The target is a DUF4873 domain-containing protein from Actinomycetes.

Target sequence: MSDHEPAHDHDDDAGGYTGPATITVGGRRPVEANVQLIGHFDPIAGRYQWQGRIRGLKAVSDPADPPVAEGTEVRISTPHGAGEGTLSAEDAFGGHVVRGVSAPPFAQLPDDVDR

Starting binder sequence: SRAYRISLLNELKVLKHLFKWVFEDFIKAVKATSSKETIKELIKAFEGEEKKYQALINEVEKKLN

Structure prediction before any mutation:
């Protein structure tokens, strides 16, 4: 049986990606952190939108780096692609929200073509 | 319009995911200084809020069909 349904990656992502990524904040040295990303085609904006959260960025960053400011540019690379976005300042629980500005760093779901 | 309802549905799903992800890190942050009973109460409160998000999602989905 060549049925690989448990290994279908796109079903696991369901329009997103959760797992390790390479994070480049502005011009800083790339670091590895876990991300939680989700995306969808937005019919009002007419484009794919993605956003999510980077976990534990401070812990893997150079201690000499200043705190991440709201709106700082970021590049995120996953096994499925790369994308760019902007970061929030660190939240109270050690994470940063990312808002995508490029194509997502993961496989897009097909456009939601409604009736 | 349908486009508006689809956009709203997706926004609700995004909010539900972000809420869950932040809550998971909140629990990790307080776990070392909170009793097991306090952690259980926080998880139960979170599950109540998550159900509210899911109920809104379900309501919007009904209107798409």

All structures and outcomes here are computed, not measured, with each effect coming from a comparison of predicted interfaces.

## Design 1

With Asn10Gln + Asp25Gln + Phe26Ser, predicted affinity falls sharply from that of the starting binder, which is the reference until a design surpasses it. In the reference, these first-helix residues meet target His40, Arg53 and Arg55, and Phe93, respectively. The variant cannot be placed reliably. Removing both a salt-bridging charge and an aromatic ring may be too costly, but the replacements cannot be judged separately.

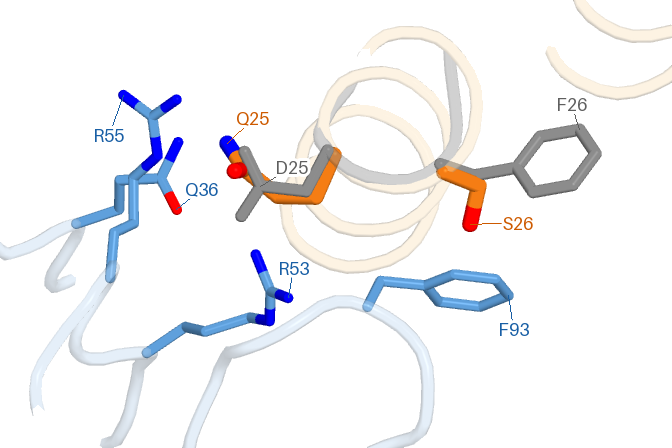
Asp25Gln + Phe26Ser laid onto the reference pose near target Arg53, Arg55 and Phe93, with old side chains gray, new ones orange and target residues blue. Each close-up shows one of several predicted models, with close polar atoms joined by dashes; the text goes by what most predictions agree on, which may be fewer bonds.

## Design 2

Ile6Tyr + Glu24Asp + Phe26Leu is predicted to impair binding severely. Binder Ile6 rests against target Pro43 and Phe26 against target Phe93, while Glu24 only grazes target Gln36. No dependable pose emerges for the variant. Reshaping two widely separated hydrophobic contacts at once could be responsible.

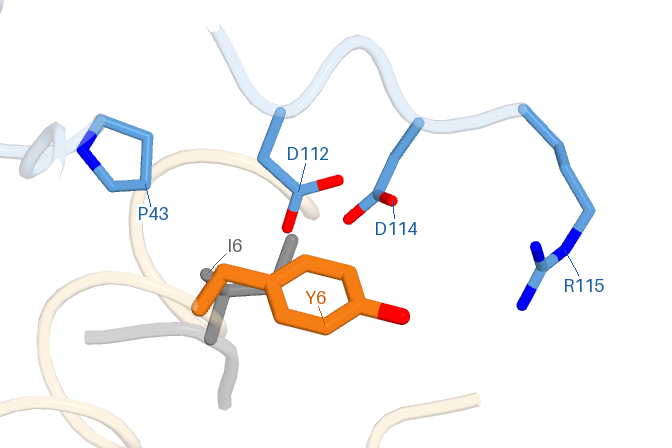
Ile6Tyr laid onto the reference pose near target Pro43, Asp112, Asp114 and Arg115.

## Design 3

His17Asp is predicted to be strongly deleterious. The binder's histidine lies against Ile38 on a target strand, and with aspartate the placement becomes uncertain. A short, charged side chain is probably a poor substitute for a ring covering this hydrophobic residue.

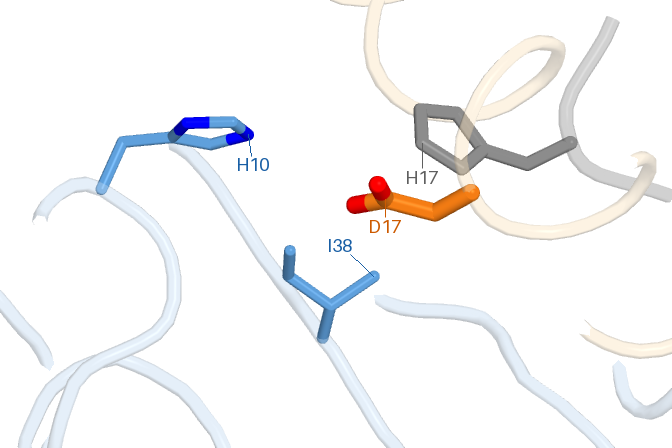
His17Asp with target His10 and Ile38.

## Design 4

With Val22Asp, predicted affinity rises, and this design becomes the reference. The valine touches target Arg53 and Phe93; the aspartate forms a salt bridge with Arg53, which plausibly outweighs the nearby negative charge of target Asp91. Elsewhere, binder Lys13 gains a salt bridge to target Asp11, and binder Trp21 settles against Arg53.

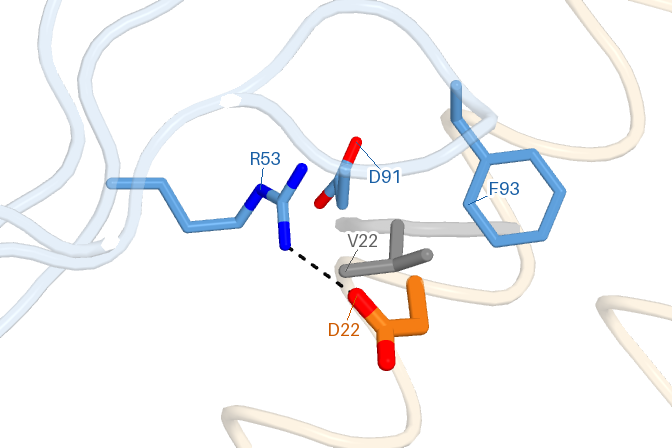
Val22Asp with target Arg53, Asp91 and Phe93.

## Design 5

Lys13Arg is predicted to impair binding greatly. The binder's lysine pairs with target Asp11, and although arginine keeps the charge, the complex no longer has a trustworthy pose. The bulkier tip may fit badly, but the contacts offer no clear explanation.

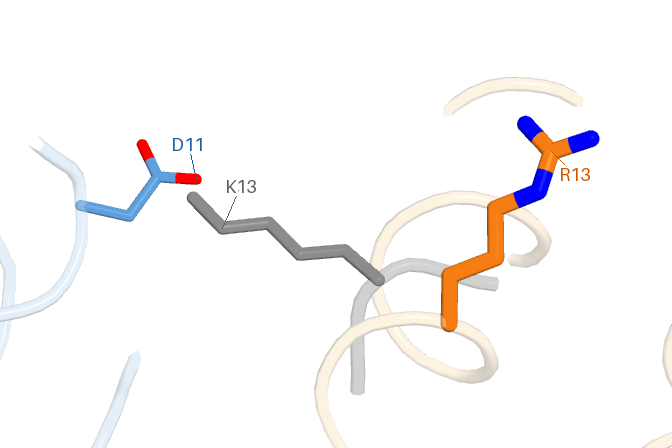
Lys13Arg laid onto the reference pose beside target Asp11.

## Design 6

Phe19Leu brings a large fall in predicted affinity. Binder Phe19 has no consistent contact with the target, yet the leucine variant cannot be positioned with confidence. The ring may support the binder's own fold, an effect that interface contacts would not reveal.

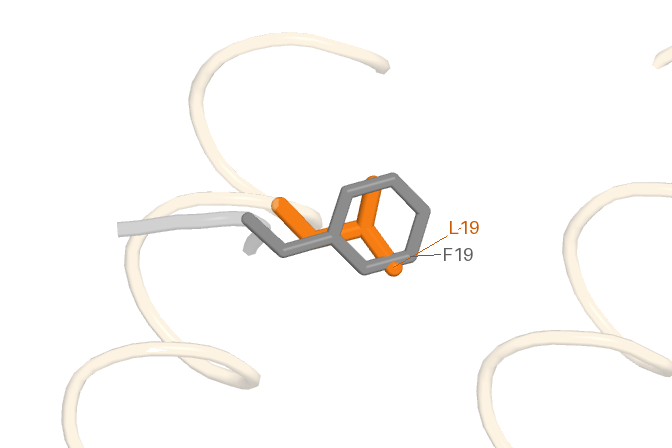
Phe19Leu, with no target residue close enough to be drawn.

## Design 7

Ser7Arg + Leu9Gln is predicted to be beneficial, and both replacements enter the reference. Binder Ser7 hydrogen-bonds to target Asp42; arginine makes this a salt bridge and also lies along Ile44 in the adjoining target loop. Binder Tyr4 gains contact with Ile44 too, while Asp25 leaves target Phe93. Position 9 has no lasting target contact in either form, so arginine is the likelier contributor, though it is not tested alone.

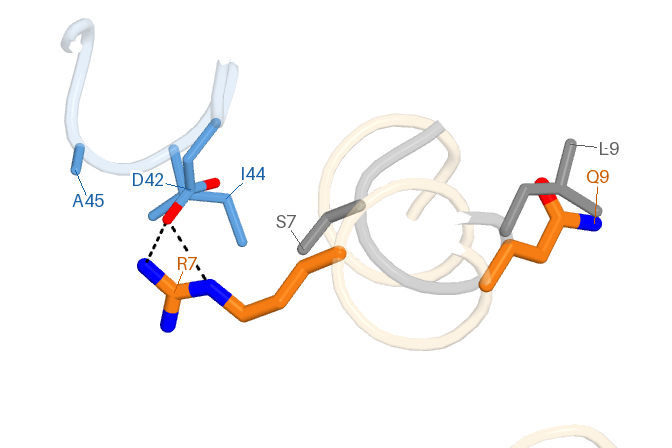
Ser7Arg + Leu9Gln with target Asp42, Ile44 and Ala45.

## Design 8

Predicted affinity falls steeply with Asn10Arg + Glu11Ser + Phe46Ala. In the reference, Asn10 meets target His40, Glu11 makes no regular target contact, and Phe46 reaches target Phe93 from the second helix. The variant's pose is unresolved. Arginine might crowd His40, or alanine might leave a cavity beside Phe93.

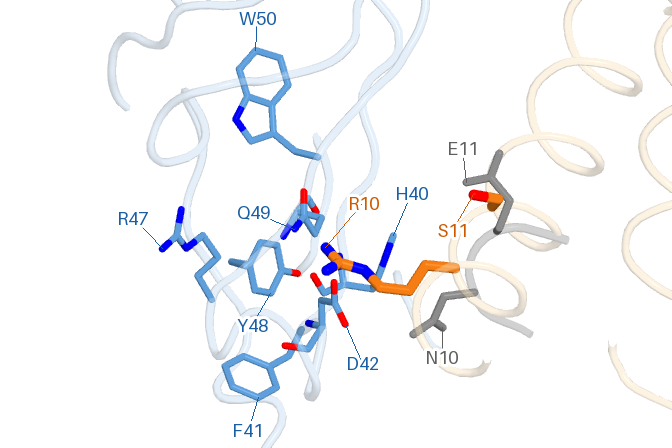
Asn10Arg + Glu11Ser laid onto the reference pose near target His40, Phe41, Asp42 and Gln49.

## Design 9

Tyr4Phe + Asp25Gln + Ala45Met is predicted to impair binding. Phenylalanine preserves the contact with target Ile44, and methionine fits more closely than alanine against target Ala92 and Phe93. Glutamine still touches target Arg55, but the aspartate's salt bridges to Arg53 and Arg55 are gone. Binder Tyr53 gains a hydrogen bond to target Arg53, while binder Leu18, Trp21 and Asp22 each lose a contact. The missing charge is a plausible cause.

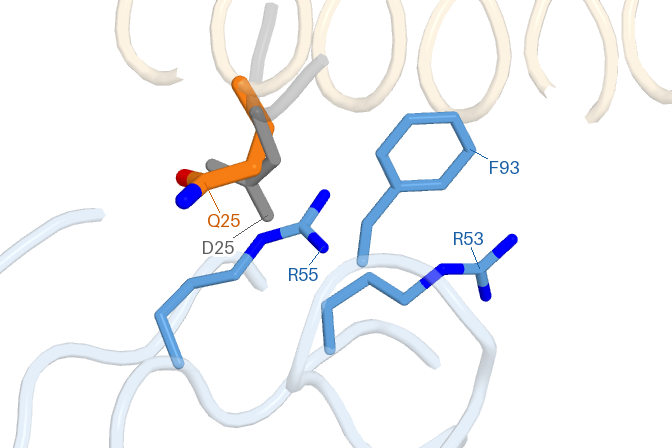
Asp25Gln with target Arg53, Arg55 and Phe93.

## Design 10

Leu18Tyr is predicted to be deleterious. The binder's leucine sits over target Gly52. Tyrosine extends that contact to target Gln51 and Val97 and hydrogen-bonds to the Gly52 backbone, while binder Asp25 regains target Phe93. These additions do not explain the decline, although a rigid ring may be awkward to accommodate against the strands.

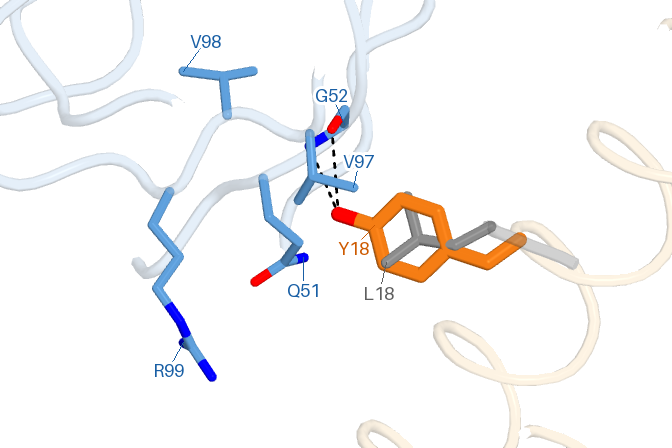
Leu18Tyr with target Gln51, Gly52, Val97 and Arg99.

## Design 11

Leu18Glu + Asp22Val + Lys40Ala is predicted to improve binding and becomes the reference. Glutamate gives up the leucine's contact with target Gly52, lies against Val97 and forms a salt bridge with Arg99. The restored Val22 touches target Phe93, shedding both the bridge to Arg53 and the like-charge approach to Asp91. Position 40 stays out of regular contact.

In the second helix, Glu49 gains a backbone hydrogen bond to target Ala92, and Leu42 loses target Phe93. Because aspartate at 22 is favored in design 4, the new Arg99 pairing is an appealing explanation for this gain, but no variant isolates it.

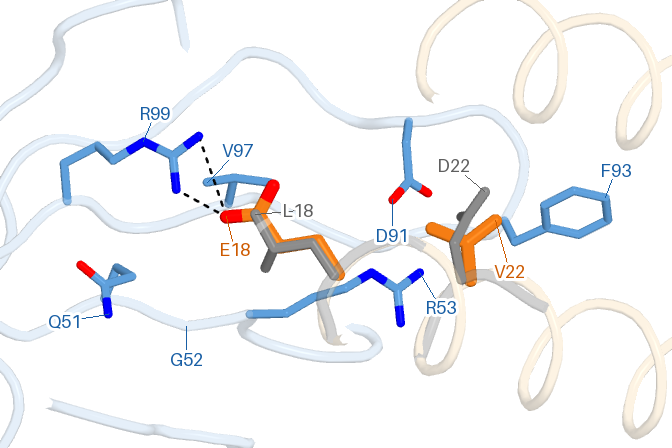
Asp22Val + Leu18Glu with target Gly52, Arg53, Asp91, Phe93, Val97 and Arg99.

## Design 12

Predicted affinity falls with Asp25Glu + Ala45Gly + Phe46Leu. Where aspartate bridges target Arg53 and Arg55, the longer glutamate bridges only Arg55 and touches Phe93. Leucine maintains position 46's contact with Phe93, but glycine hardly reaches it and may also loosen the second helix. Side-chain length at 25 could matter as well as charge.

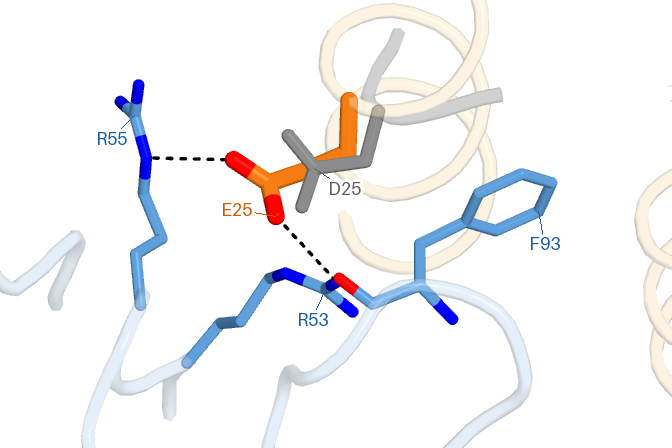
Asp25Glu with target Arg53, Arg55 and Phe93.

## Design 13

Tyr4Met + Ile6Trp + Tyr53Val is predicted to be highly deleterious. Methionine retains little of the tyrosine's contact with target Ile44, tryptophan fails to hold the isoleucine's place on target Pro43, and valine loses a marginal contact with target Val97. Binder Ala3 shifts from Pro43 to Ile44. Farther along, binder Glu18 leaves Val97 and Glu24 loses a hydrogen bond to target Gln36, suggesting that the whole helix sits differently.

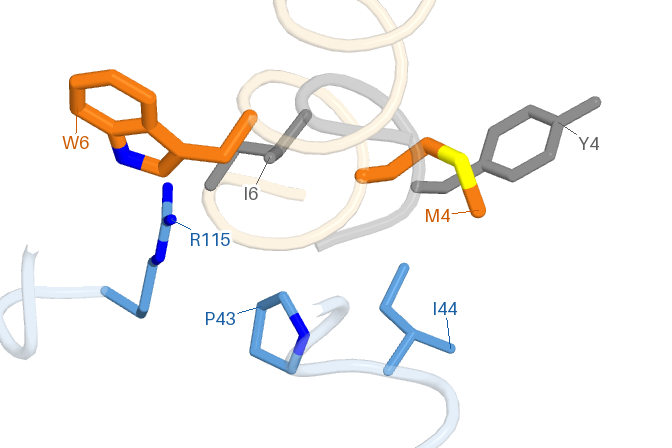
Ile6Trp + Tyr4Met with target Pro43, Ile44 and Arg115.

## Design 14

Phe26Met is predicted to be neutral, and the reference keeps phenylalanine. Both side chains rest against target Phe93. A sizeable hydrophobic group seems sufficient here, even without an aromatic ring.

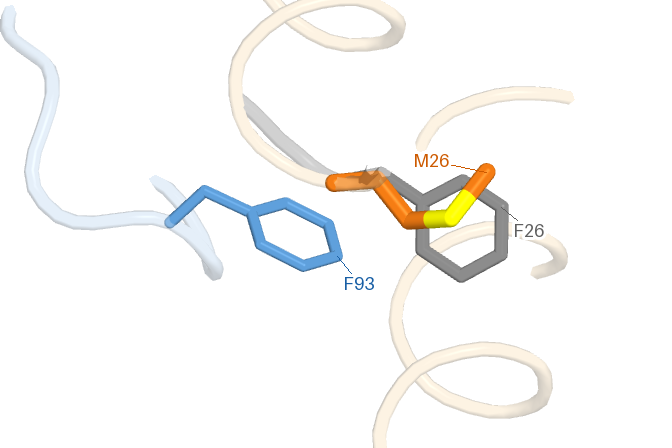
Phe26Met beside target Phe93.

## Design 15

Ala45Thr + Glu49Asn is predicted to impair binding markedly. Threonine, like alanine, touches target Phe93. Asparagine removes a like-charge approach to target Asp91, but loses the glutamate's backbone hydrogen bond and contact with Ala92, and only brushes Phe93. Binder Phe46 also leaves Phe93, and Glu18 leaves target Val97. A looser hold on the Ala92 loop may outweigh the gains, which include a salt bridge from binder Glu24 to target Arg55.

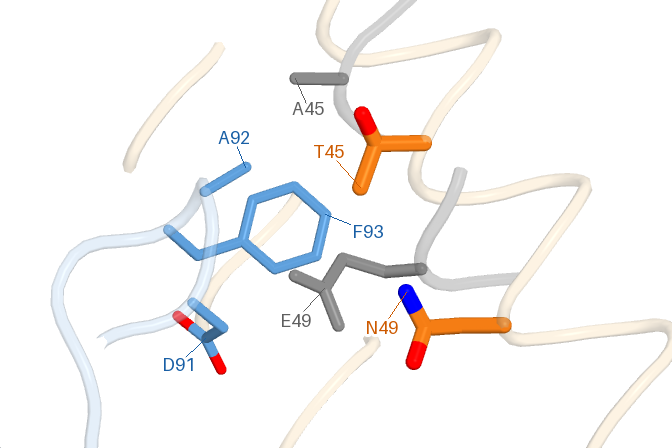
Glu49Asn + Ala45Thr with target Asp91, Ala92 and Phe93.

## Design 16

With Asp25Thr + Lys28Ser, predicted affinity falls a long way. Serine removes a positive charge from beside target Arg55, but threonine trades the salt bridges to Arg53 and Arg55 for a hydrogen bond to Arg55 and contact with target Phe93. Binder Glu18 and Val22 lose their hydrophobic contacts, while Val14 and Leu42 gain some. Relieving the repulsion apparently cannot make up for the lost charge pairs.

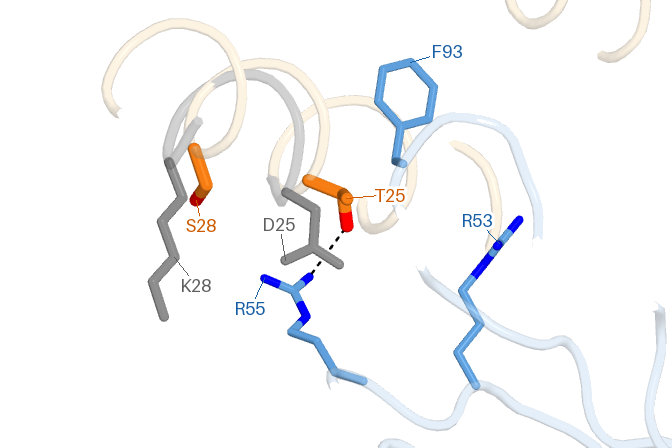
Asp25Thr + Lys28Ser with target Arg53, Arg55 and Phe93.

## Design 17

Ala3Tyr + His17Phe + Ala45Trp is predicted to be severely deleterious. Each larger residue keeps its target partner: Pro43, Ile38 and Phe93, respectively. Tyrosine adds target Ile44, and phenylalanine adds Gln36. Despite some new polar contacts elsewhere, binder Glu18 loses both target Val97 and Arg99, and Val22 loses Phe93. The combined bulk may push the middle of the helix out of position.

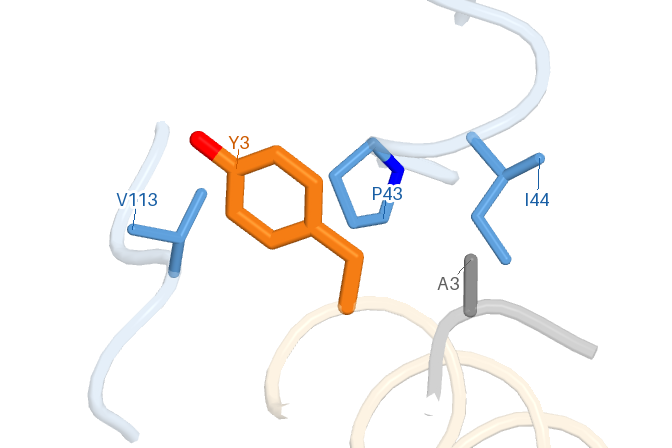
Ala3Tyr with target Pro43, Ile44 and Val113.

## Design 18

Ala3Phe + Tyr4Met + Asn10Ile lowers predicted affinity. Phenylalanine extends position 3's contact from target Pro43 to Ile44, while methionine again scarcely reaches Ile44. Isoleucine meets target His40 as asparagine does. Losing the ring at 4 or the polar group at 10 could contribute, but the contacts do not decide between them.

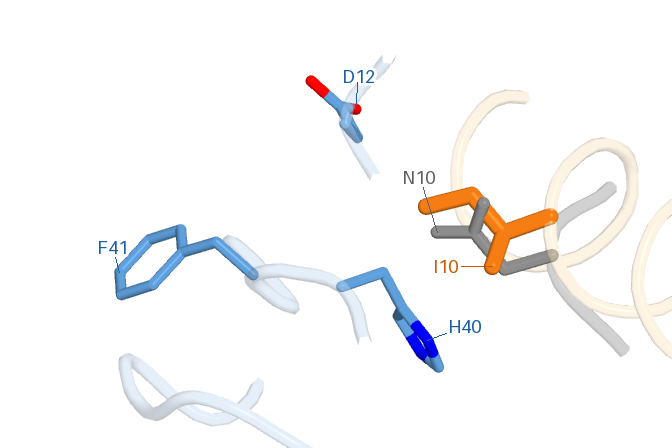
Asn10Ile with target Asp12, His40 and Phe41.

## Design 19

Val14Leu is predicted to impair binding. The binder's valine touches target Gln51, and leucine keeps that contact while adding target Ile38. No lost contact explains the result; the space may simply suit the smaller side chain.

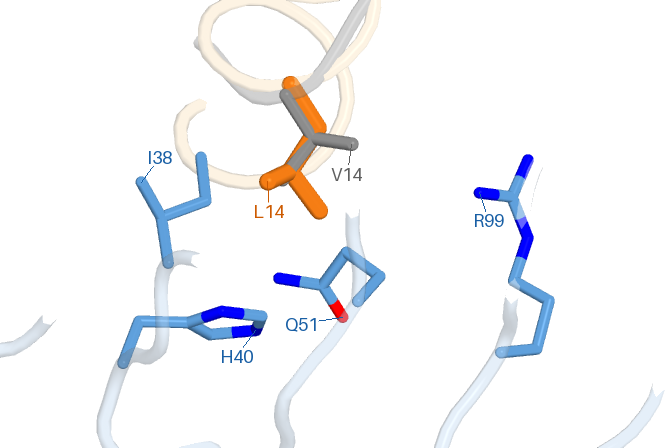
Val14Leu with target Ile38, His40, Gln51 and Arg99.

## What the predictions favor

The best binder overall is design 11, with a confidently modelled interface and a predicted affinity far above the start. It carries Ser7Arg + Leu9Gln + Leu18Glu + Lys40Ala, with position 22 back to valine.

Final binder sequence: SRAYRIRLQNELKVLKHEFKWVFEDFIKAVKATSSKETIAELIKAFEGEEKKYQALINEVEKKLN

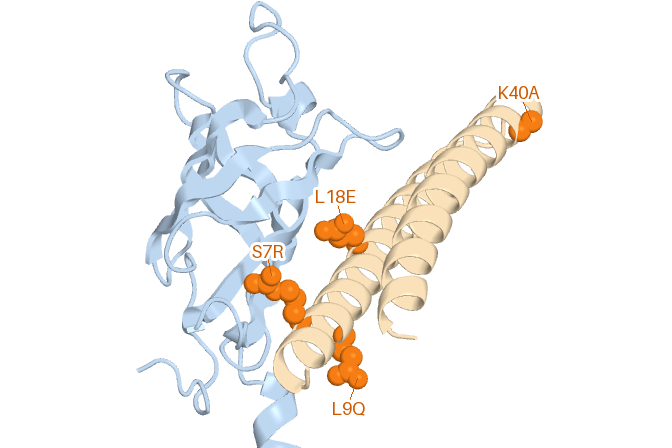
The whole final complex, with the target pale blue, the binder pale orange and side chains that differ from the start as orange spheres.

The predictions favor complementary charges along the first helix: arginine at 7 for target Asp42, glutamate at 18 for target Arg99, and aspartate at 25 for target Arg53 and Arg55. Every design replacing Asp25 fares worse, although each carries other replacements. Aspartate at 22 is predicted to help alongside Leu18, but is untested with Glu18.

Between these charges, the favored side chains fit closely. Binder Ala3, Tyr4 and Ile6 cover target Pro43 and Ile44, Asn10 meets target His40, and compact Val14 meets target Gln51. The rings of binder His17 and Trp21 cover target Ile38, with Trp21 also spanning Gln36, Gly52 and Arg53. Target Phe93 gathers hydrophobic residues from both helices: Val22, phenylalanine or methionine at 26, Ala45 and Phe46. Binder Glu49 holds the neighboring Ala92 backbone.

The predictions argue against aspartate at 17, tyrosine at 18 and leucine at 14, and against the seemingly mild Lys13Arg and Phe19Leu. Above all, they discourage adding bulk merely to gain contacts, especially where it costs the salt bridges to the target's arginines.